Our starting design is a 70-residue minibinder that lays its third helix across a largely helical target, a carboxymuconolactone decarboxylase-like domain-containing protein from Sauria.

Target sequence: LLWWTFLVAKRAKSFAVPVGRLSKADKELIIVATSAVNRCPYCVVAHGALHRIYSKQPALADQVIVNWKLADLSDRDLAMLEFALAVCRADNITEEHFQKLERHGFDREDAWDIGMISAFFAMSNRIAHYINLRPNKEFYTMGRTPGGEKEEEA

Starting design: DEDEDLYISPSEFARMLVLFLEALRAADRGDFEKAKRLLEELLKYSNNFYGQHMIPMVENYIKQLKRRAQ

Predicted structure:
Amino acid sequence: LLWWTFLVAKRAKSFAVPVGRLSKADKELIIVATSAVNRCPYCVVAHGALHRIYSKQPALADQVIVNWKLADLSDRDLAMLEFALAVCRADNITEEHFQKLERHGFDREDAWDIGMISAFFAMSNRIAHYINLRPNKEFYTMGRTPGGEKEEEA
Amino acid sequence: DEDEDLYISPSEFARMLVLFLEALRAADRGDFEKAKRLLEELLKYSNNFYGQHMIPMVENYIKQLKRRAQ
């Protein structure tokens, strides 16, 4: 059974587009929003940098950190973050939560991904606090210059 | 650092998570040799979304601890 999983993964890589419909920028924005609520300096700053790089939007992560409801977000992005934050706060997740996501184009697989990113980073935020991990200085400036170089792993 | 996310099985995700937590624990205890060995195993997941976030977290924690020890 484990070998079947590896064989499928190998074949998927040879024909691949990334699995899942959330973009890299979407995923980083979820991390930024939930990590800000959990007051994790490392995760907010590191993933803010990645969001700036992937999205090419140098200010949006800052807006989301301070007050996501006032950030320059589409209705789609607001619905996405609403769901991620409901999971982050450990709200009771109801059919109404899923229906709102579906009205903005997120199916149940998308919802699973949003929720699990939020849940995983709640754990990661707490680990980062426990070990007192601080952001690297480079993260604070990455992706802030319009037209700047990509920070793809060189 | 790899451009494309690679889907992994739940059992591989669990292995990745164990490597991540054990690497951080080894570093926290000052056993940097063990932390680096576990990080090398974790690097095999560099094409996975979660691995891409776990790997630099371990690396940066090791660097932070070594810098503070000087």
């Amino acid at each position: 059974l484990l070998w079947w999983t590896f064989l499928v993964a190998k074949r998927a890589k040879s024909f691949a587009v990334p699995v899942g419909r959330l973009s890299k920028a979407d995923k980083e924005l979820i991390i930024v929003a939930t990590s800000a609520v959990n007051r994790c300096p490392y995760c907010v700053v590191a993933h803010g940098a990645l969001h700036r790089i992937y999205s090419k939007q140098p200010a949006l992560a800052d807006q989301v950190i301070v007050n996501w409801k006032l950030a320059d977000l589409s209705d789609r992005d607001l619905a996405m973050l609403e769901f991620a934050l409901a999971v982050c706060r450990a709200d009771n997740i109801t059919e109404e939560h899923f229906q709102k996501l579906e009205r903005h184009g997120f199916d149940r697989e998308d919802a699973w991904d949003i929720g699990m990113i939020s849940a995983f980073f709640a754990m990661s935020n707490r680990i980062a606090h426990y070990i007192n991990l601080r952001p690297n200085k480079e993260f604070y400036t990455m992706g802030r210059t319009p037209g700047g170089e990509k920070e793809e792993e060189a | 650092d790899e451009d494309e996310d690679l889907y992994i099985s739940p059992s591989e995700f669990a292995r990745m998570l164990v490597l991540f937590l054990e690497a951080l624990r080894a570093a926290d205890r000052g056993d940097f040799e063990k932390a680096k060995r576990l990080l090398e195993e974790l690097l095999k997941y560099s094409n996975n979304f979660y691995g891409q976030h776990m790997i630099p977290m371990v690396e940066n924690y090791i660097k932070q601890l070594k810098r503070r020890a000087q």

Along that helix, the binder's Phe49, Tyr50, His53 and Met54 cover a greasy patch around the target's Phe120 and Phe121. Further on, its Met57 and Tyr61 meet the target's Leu133, while its Asn60 and Gln64 supply hydrogen bonds. Nothing here is measured in a laboratory: every structure and every outcome is computed. Each variant is made from the best design so far, the incumbent, and compared with it.

Problem. Were the binder to carry Asp5 to Glu and Pro56 to Met, how would it fare against the starting design?

Solution. Better, by prediction. In the opening loop, Glu5 gives up the salt bridge Asp5 made with target Lys27. In the third helix, Pro56 only grazes target Tyr42, whereas Met56 also brushes Ala46, His47, Leu50 and Phe139. The binder resettles, and its Met57 leaves target Tyr42. Methionine reaches further and suits a helix better than proline, which may explain the gain, though neither edit is tested alone. Both are carried forward.

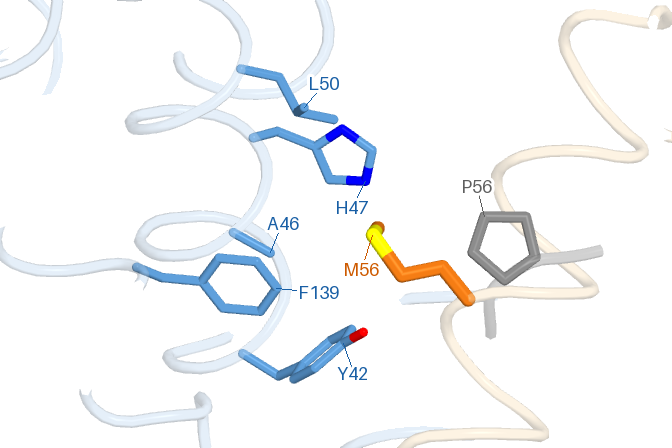
Pro56 to Met beside target Tyr42, Ala46, His47, Leu50 and Phe139, with the old side chain gray, the new one orange and target residues blue. Only one of the repeated predictions is pictured each time, with dashes for its possible hydrogen bonds; the discussion ignores those that don't recur across predictions.

Problem. What's the verdict on Pro10 to Val with His53 to Leu?

Solution. Very unfavourable, with much weaker predicted binding. Val10, in the first helix, loses proline's contact with target Thr5. Leu53, in the third, still lies against target Phe120 and Phe121 but cannot make histidine's hydrogen bonds to His47 and Ser124. Either loss could matter, and new contacts elsewhere evidently do not compensate. The incumbent stays.

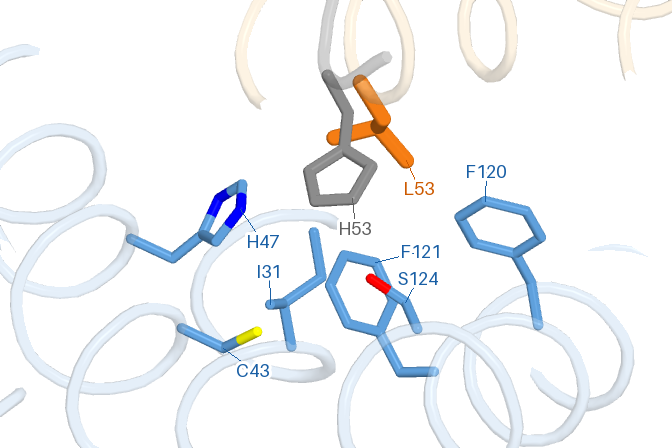
His53 to Leu among target His47, Phe120, Phe121 and Ser124.

Problem. How does predicted affinity change with Phe49 to Tyr?

Solution. It falls. The binder's Phe49 nestles among target Lys27, Ile31, Ile117 and Phe121, while tyrosine holds only Lys27 and Ile31. The added hydroxyl probably fits poorly in this mostly nonpolar pocket, so we keep phenylalanine.

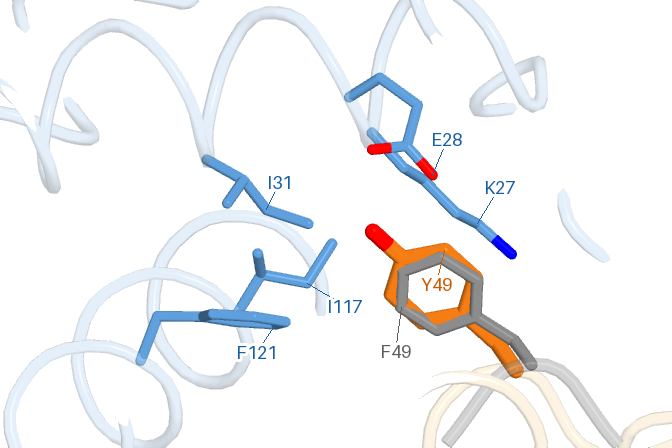
Phe49 to Tyr with target Lys27, Ile31, Ile117 and Phe121.

Problem. In which direction does Pro10 to Gln shift affinity?

Solution. Downward, the prediction says. Like valine, glutamine loses the contact with target Thr5, and the binder moves, bringing its Asn60 closer against target Asn136. Proline's rigid ring may both supply that contact and set the start of the first helix. Pro10 stays.

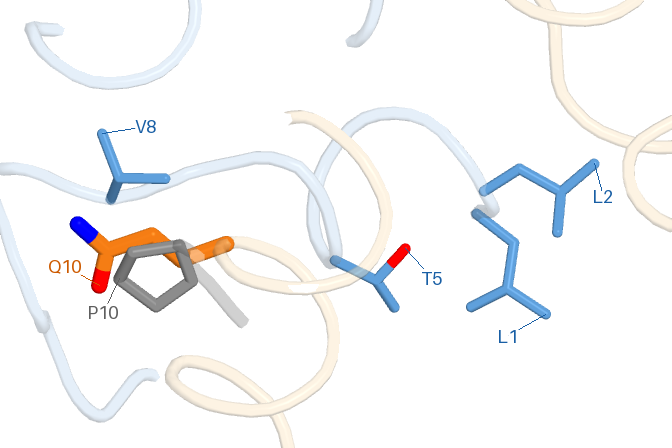
Pro10 to Gln near target Leu2, Thr5 and Val8.

Problem. How would you describe the impact of Asn60 to Ser on binding?

Solution. Positive, as modelled. Serine preserves asparagine's hydrogen bonds to target Tyr42 and Asn136 and also nestles against Tyr42. The binder's His53 now leans on target His47, while its Met56 gains contact with Ala46 and a backbone hydrogen bond to Tyr42. A shorter polar side chain seems to let the third helix sit closer. Ser60 joins the incumbent.

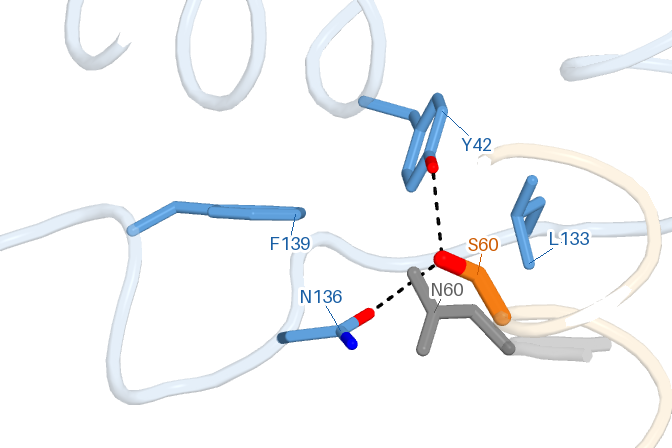
Asn60 to Ser with target Tyr42, Leu133, Asn136 and Phe139.

Problem. Were the binder to carry Phe20 to Trp and Lys63 to Arg, how would it fare?

Solution. Better than the incumbent, by prediction. In the first helix, Phe20 only skims target Ser124 and Ile127; the broader tryptophan rests on both and reaches Phe120. The neighbouring Leu21 now meets target Met123. In the third helix, Arg63 keeps lysine's salt bridge to target Glu138. The contacts point toward tryptophan, but the credit belongs to the pair, and both are kept.

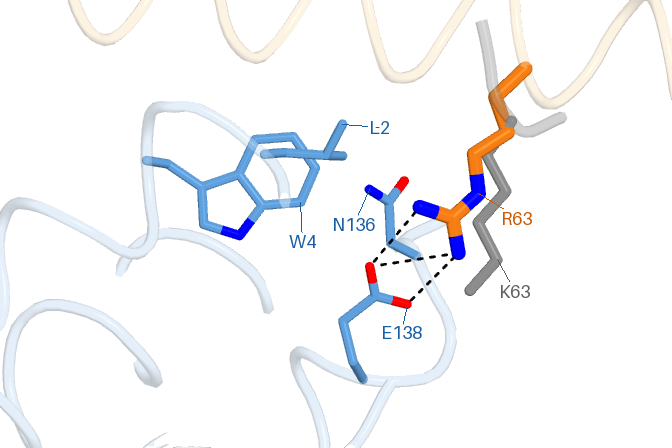
Lys63 to Arg with target Trp4, Asn136 and Glu138.

Problem. What's the verdict on Trp20 to Met?

Solution. Unfavourable, with weaker predicted binding. Methionine lets go of target Phe120 and Ser124 and just brushes Ile127. As the binder readjusts, its Leu17 and Leu24 gain contacts while Leu21 and Met56 lose some. A slim, flexible chain apparently cannot fill the space that the broad ring occupies. Trp20 stays.

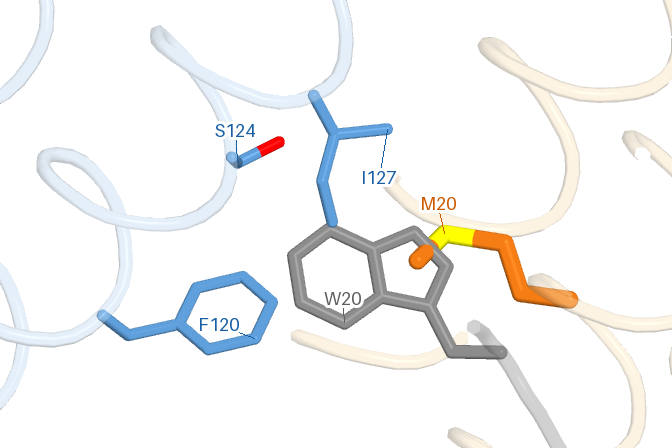
Trp20 to Met with target Phe120, Ser124 and Ile127.

Problem. How does predicted affinity change with Met54 to Tyr and Ile55 to Val?

Solution. It falls steeply. In the third helix, Met54 rests on target Phe120, but the stiffer tyrosine only grazes that ring and Ser124. The shorter Val55 loses isoleucine's contact with target Trp3. The binder's Trp20 and His53 also come off Phe120, suggesting that the central cluster is disturbed. We cannot divide the blame, and neither edit is kept.

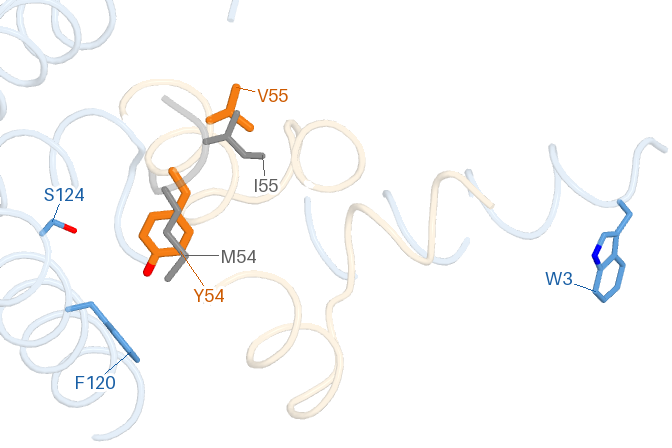
Met54 to Tyr and Ile55 to Val with target Trp3, Phe120 and Ser124.

Problem. In which direction does Leu43 to Lys shift affinity?

Solution. Neither; predicted affinity is about unchanged. Leu43, in the second helix, touches target Trp3, and lysine does not. That contact seems dispensable, perhaps because the binder's Ile55 also covers the ring. With nothing gained, the incumbent stands.

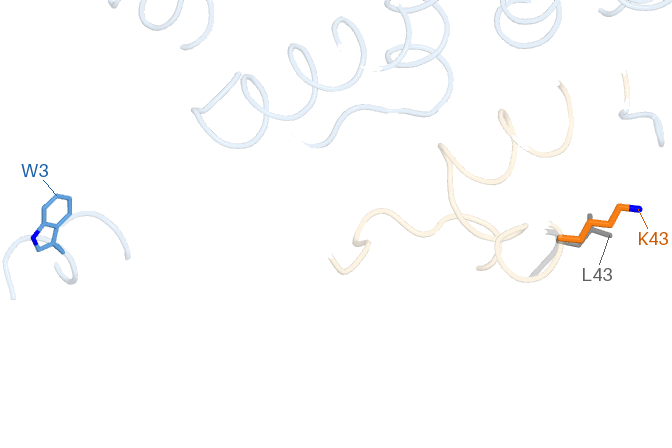
Leu43 to Lys beside target Trp3.

Problem. How would you describe the impact of Tyr7 to Glu with Lys34 to Glu?

Solution. Negligible, as modelled. Neither position 7, in the opening loop, nor position 34, in the second helix, holds the target before or after. The binder shifts, but the extra negative charge presumably faces solvent. Neither edit is adopted.

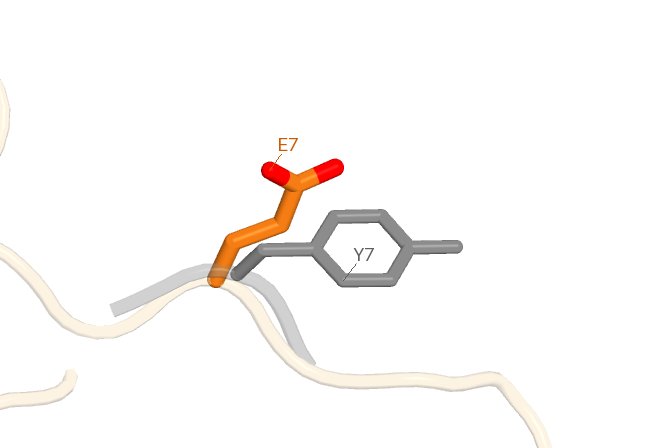
Tyr7 to Glu, with no target residue close enough to draw.

Problem. Were the binder to carry Tyr7 to Glu and Ser11 to Ala, how would it fare?

Solution. On par with the incumbent, by prediction. This time the binder settles with Glu7 forming a salt bridge to target Arg11, while position 11, in the first helix, remains out of contact. An exposed ion pair competes with water and may be worth little. The incumbent stays.

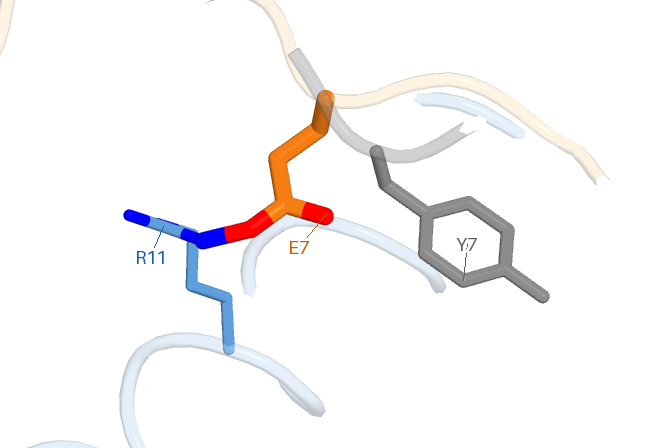
Tyr7 to Glu beside target Arg11.

Problem. What's the verdict on Met57 to Ala with Tyr61 to Phe?

Solution. Unfavourable, with weaker predicted binding. Met57 reaches from the third helix into target Tyr42, Ile127, Ala128 and Leu133; alanine only skims Tyr42 and Leu133. Phe61 retains tyrosine's contacts with target Ile131 and Leu133, though the binder's Gln64 slips off Leu133. The emptied pocket is the likelier cause, without being isolated. Both edits are dropped.

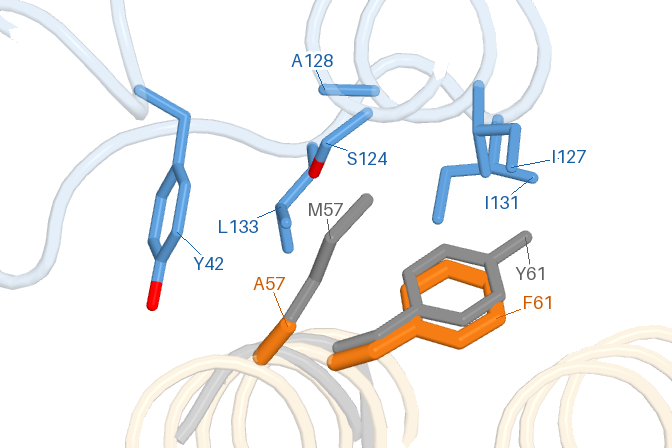
Met57 to Ala and Tyr61 to Phe among target Tyr42, Ile127, Ala128, Ile131 and Leu133.

Problem. How does predicted affinity change with Lys34 to Glu alone?

Solution. It holds steady. The binder moves, but neither side chain engages the target, so reversing this charge probably goes unfelt at the interface. Lys34 remains.

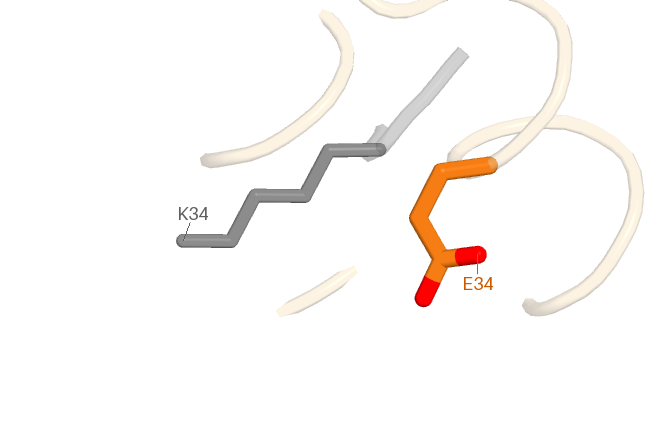
Lys34 to Glu, with no target residue close enough to draw.

Problem. In which direction does Glu2 to Asp shift affinity?

Solution. Neither, the prediction says. This edit shortens an acidic side chain in the opening loop, and although the binder resettles, neither version holds the target. We keep Glu2.

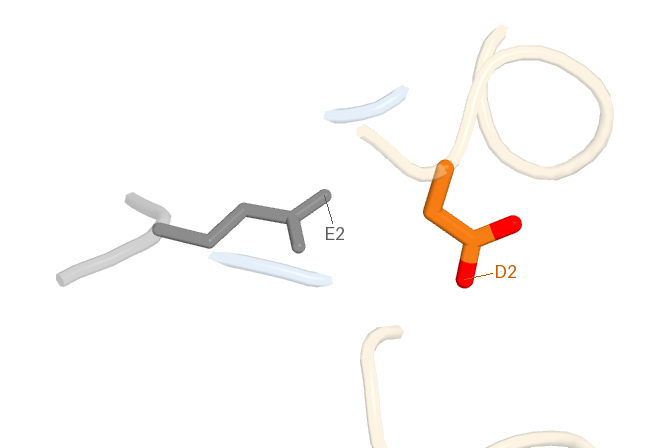
Glu2 to Asp, with the old binder laid onto the new pose and no target residue nearby.

Problem. How would you describe the impact of Ile55 to Thr with Ser60 to Met?

Solution. Strongly negative, as modelled. Thr55, like valine earlier, loses target Trp3. Met60 lies against target Tyr42, Asn136 and Phe139 but forfeits serine's hydrogen bonds. The binder's Met56 also loses its backbone bond to target Tyr42 and its hold on Ala46 and His47. Bulk at position 60 may push the helix away, though Thr55 could share the blame. Neither is kept.

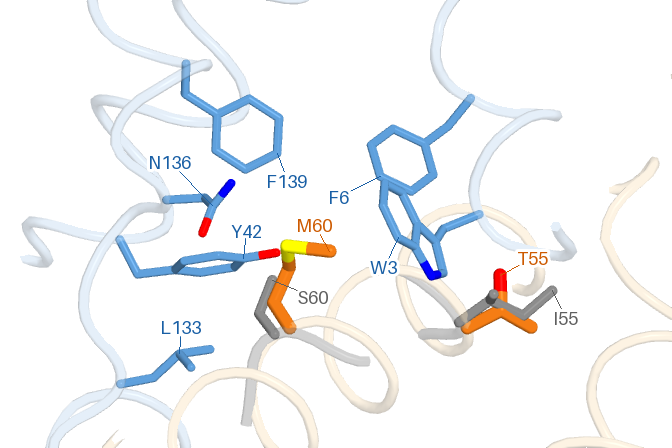
Ile55 to Thr and Ser60 to Met with target Trp3, Tyr42, Asn136 and Phe139.

Problem. Were the binder to carry Glu2 to Gly, how would it fare?

Solution. About level with the incumbent, by prediction. The binder's placement changes, but position 2 stays free of the target, so even removing this side chain appears harmless. The incumbent stands.

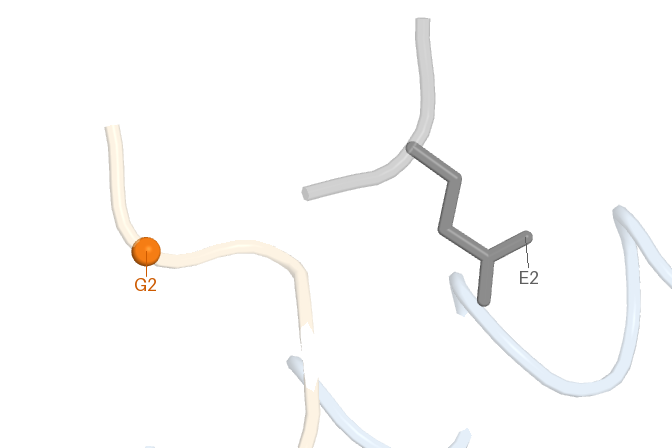
Glu2 to Gly, with the old binder laid onto the new pose and no target residue nearby.

Problem. What's the verdict on Leu21 to Phe with His53 to Leu?

Solution. Very unfavourable, with much weaker predicted binding. In the first helix, Phe21 trades target Met123 for Ile127. Leu53 again keeps target Phe120 and Phe121 while losing the hydrogen bonds to His47 and Ser124, and the binder's Phe49, Met56 and Met57 each lose some grip. Both variants with Leu53 fall sharply, which suggests those bonds matter, although each carries another edit. The incumbent stays.

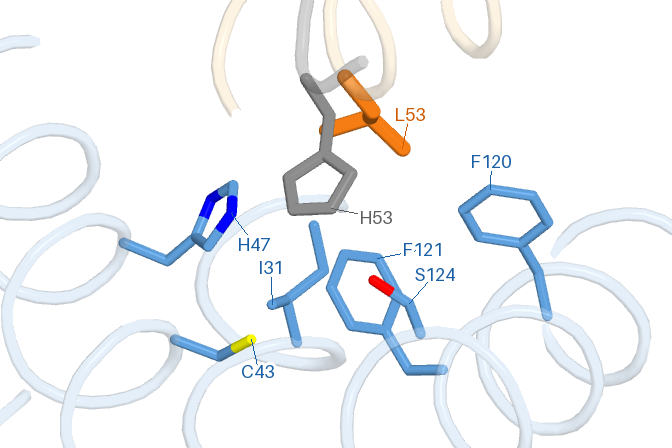
His53 to Leu among target His47, Phe120, Phe121 and Ser124.

Problem. How does predicted affinity change with Leu43 to Lys and Tyr61 to Leu?

Solution. It holds steady. Lys43 again releases target Trp3, while Leu61 covers target Ile131 and Leu133 as tyrosine does. The binder's Met56 exchanges target Leu50 for Tyr42. Position 61 seems to need a nonpolar surface, with the aromatic ring optional. Neither edit is adopted.

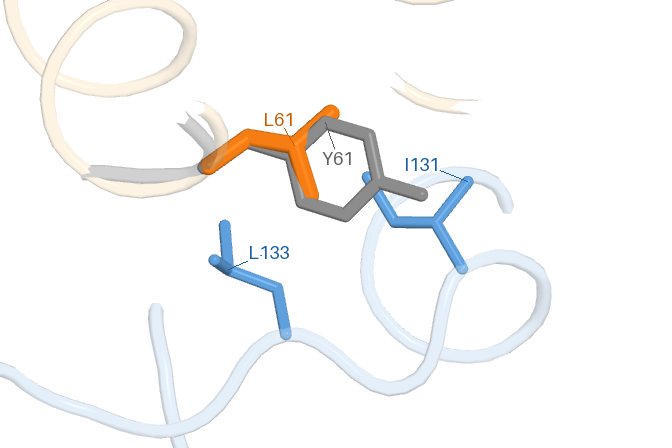
Tyr61 to Leu beside target Ile131 and Leu133.

Problem. In which direction do Gln52 to Leu and Glu59 to Ala shift affinity?

Solution. Neither; predicted affinity is about unchanged. In the third helix, Leu52 gives up glutamine's contact with target Leu7 and just brushes target Tyr54, while Ala59 loses target Trp3. The binder's Met56 also leaves target Ala46 and His47. The contacts do not explain why these losses cost so little. The incumbent stands.

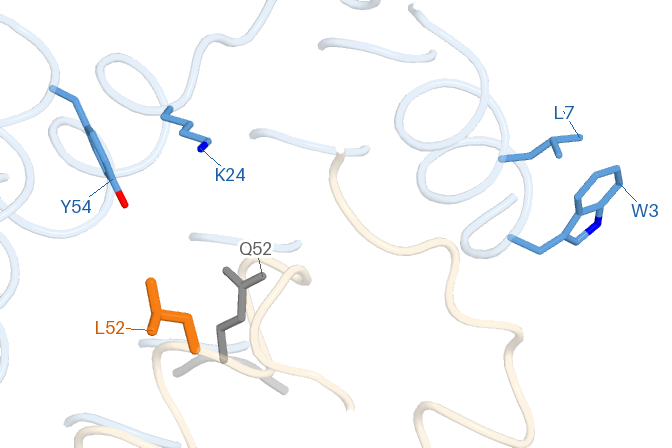
Gln52 to Leu with target Trp3, Leu7, Lys24 and Tyr54.

The best design overall carries Asp5 to Glu, Phe20 to Trp, Pro56 to Met, Asn60 to Ser and Lys63 to Arg. It is predicted to bind far better than the starting design, with a confidently modelled interface.

Final design: DEDEELYISPSEFARMLVLWLEALRAADRGDFEKAKRLLEELLKYSNNFYGQHMIMMVESYIRQLKRRAQ

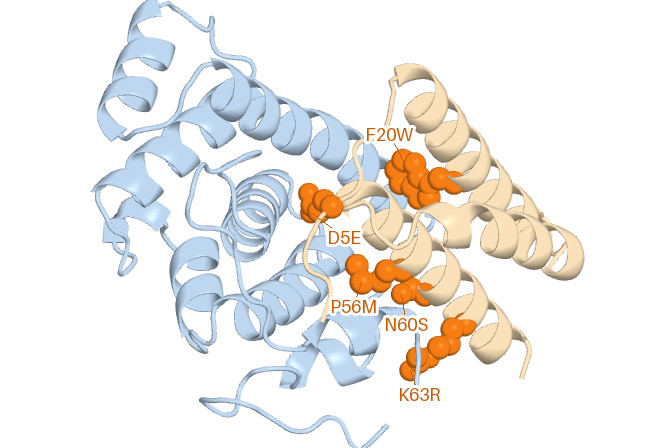
The whole final complex, with the target pale blue, the binder pale orange and the side chains that differ from the start as orange spheres.

So what does this target want? The predictions favor a helix with well-fitted nonpolar side chains: Phe49 against target Ile117 and Phe121, Met54 on Phe120, Ile55 on Trp3, Met56 by Leu50 and Phe139, and Met57 reaching Ile127 and Ala128. Tyrosine or leucine serves at binder position 61. From the first helix, they favor the broad Trp20 over target Phe120, Ser124 and Ile127, and Pro10 beside Thr5.

They also favor precise polar partners: His53 bonding to target His47 and Ser124, and a small Ser60 bonding to Tyr42 and Asn136. The best design further pairs Arg63 with target Glu138 and Gln64 with the backbone of Asn132 and Arg134, though their separate worth is untested.

The predictions argue against a hydroxyl on the ring at binder position 49, methionine at 20 and replacing Pro10. From paired edits only, they also warn against purely nonpolar side chains at 53 or 60, tyrosine at 54, and shrinking 55 or 57. The edits tried at binder positions 2, 7, 11, 34, 43, 52 and 59 make little predicted difference.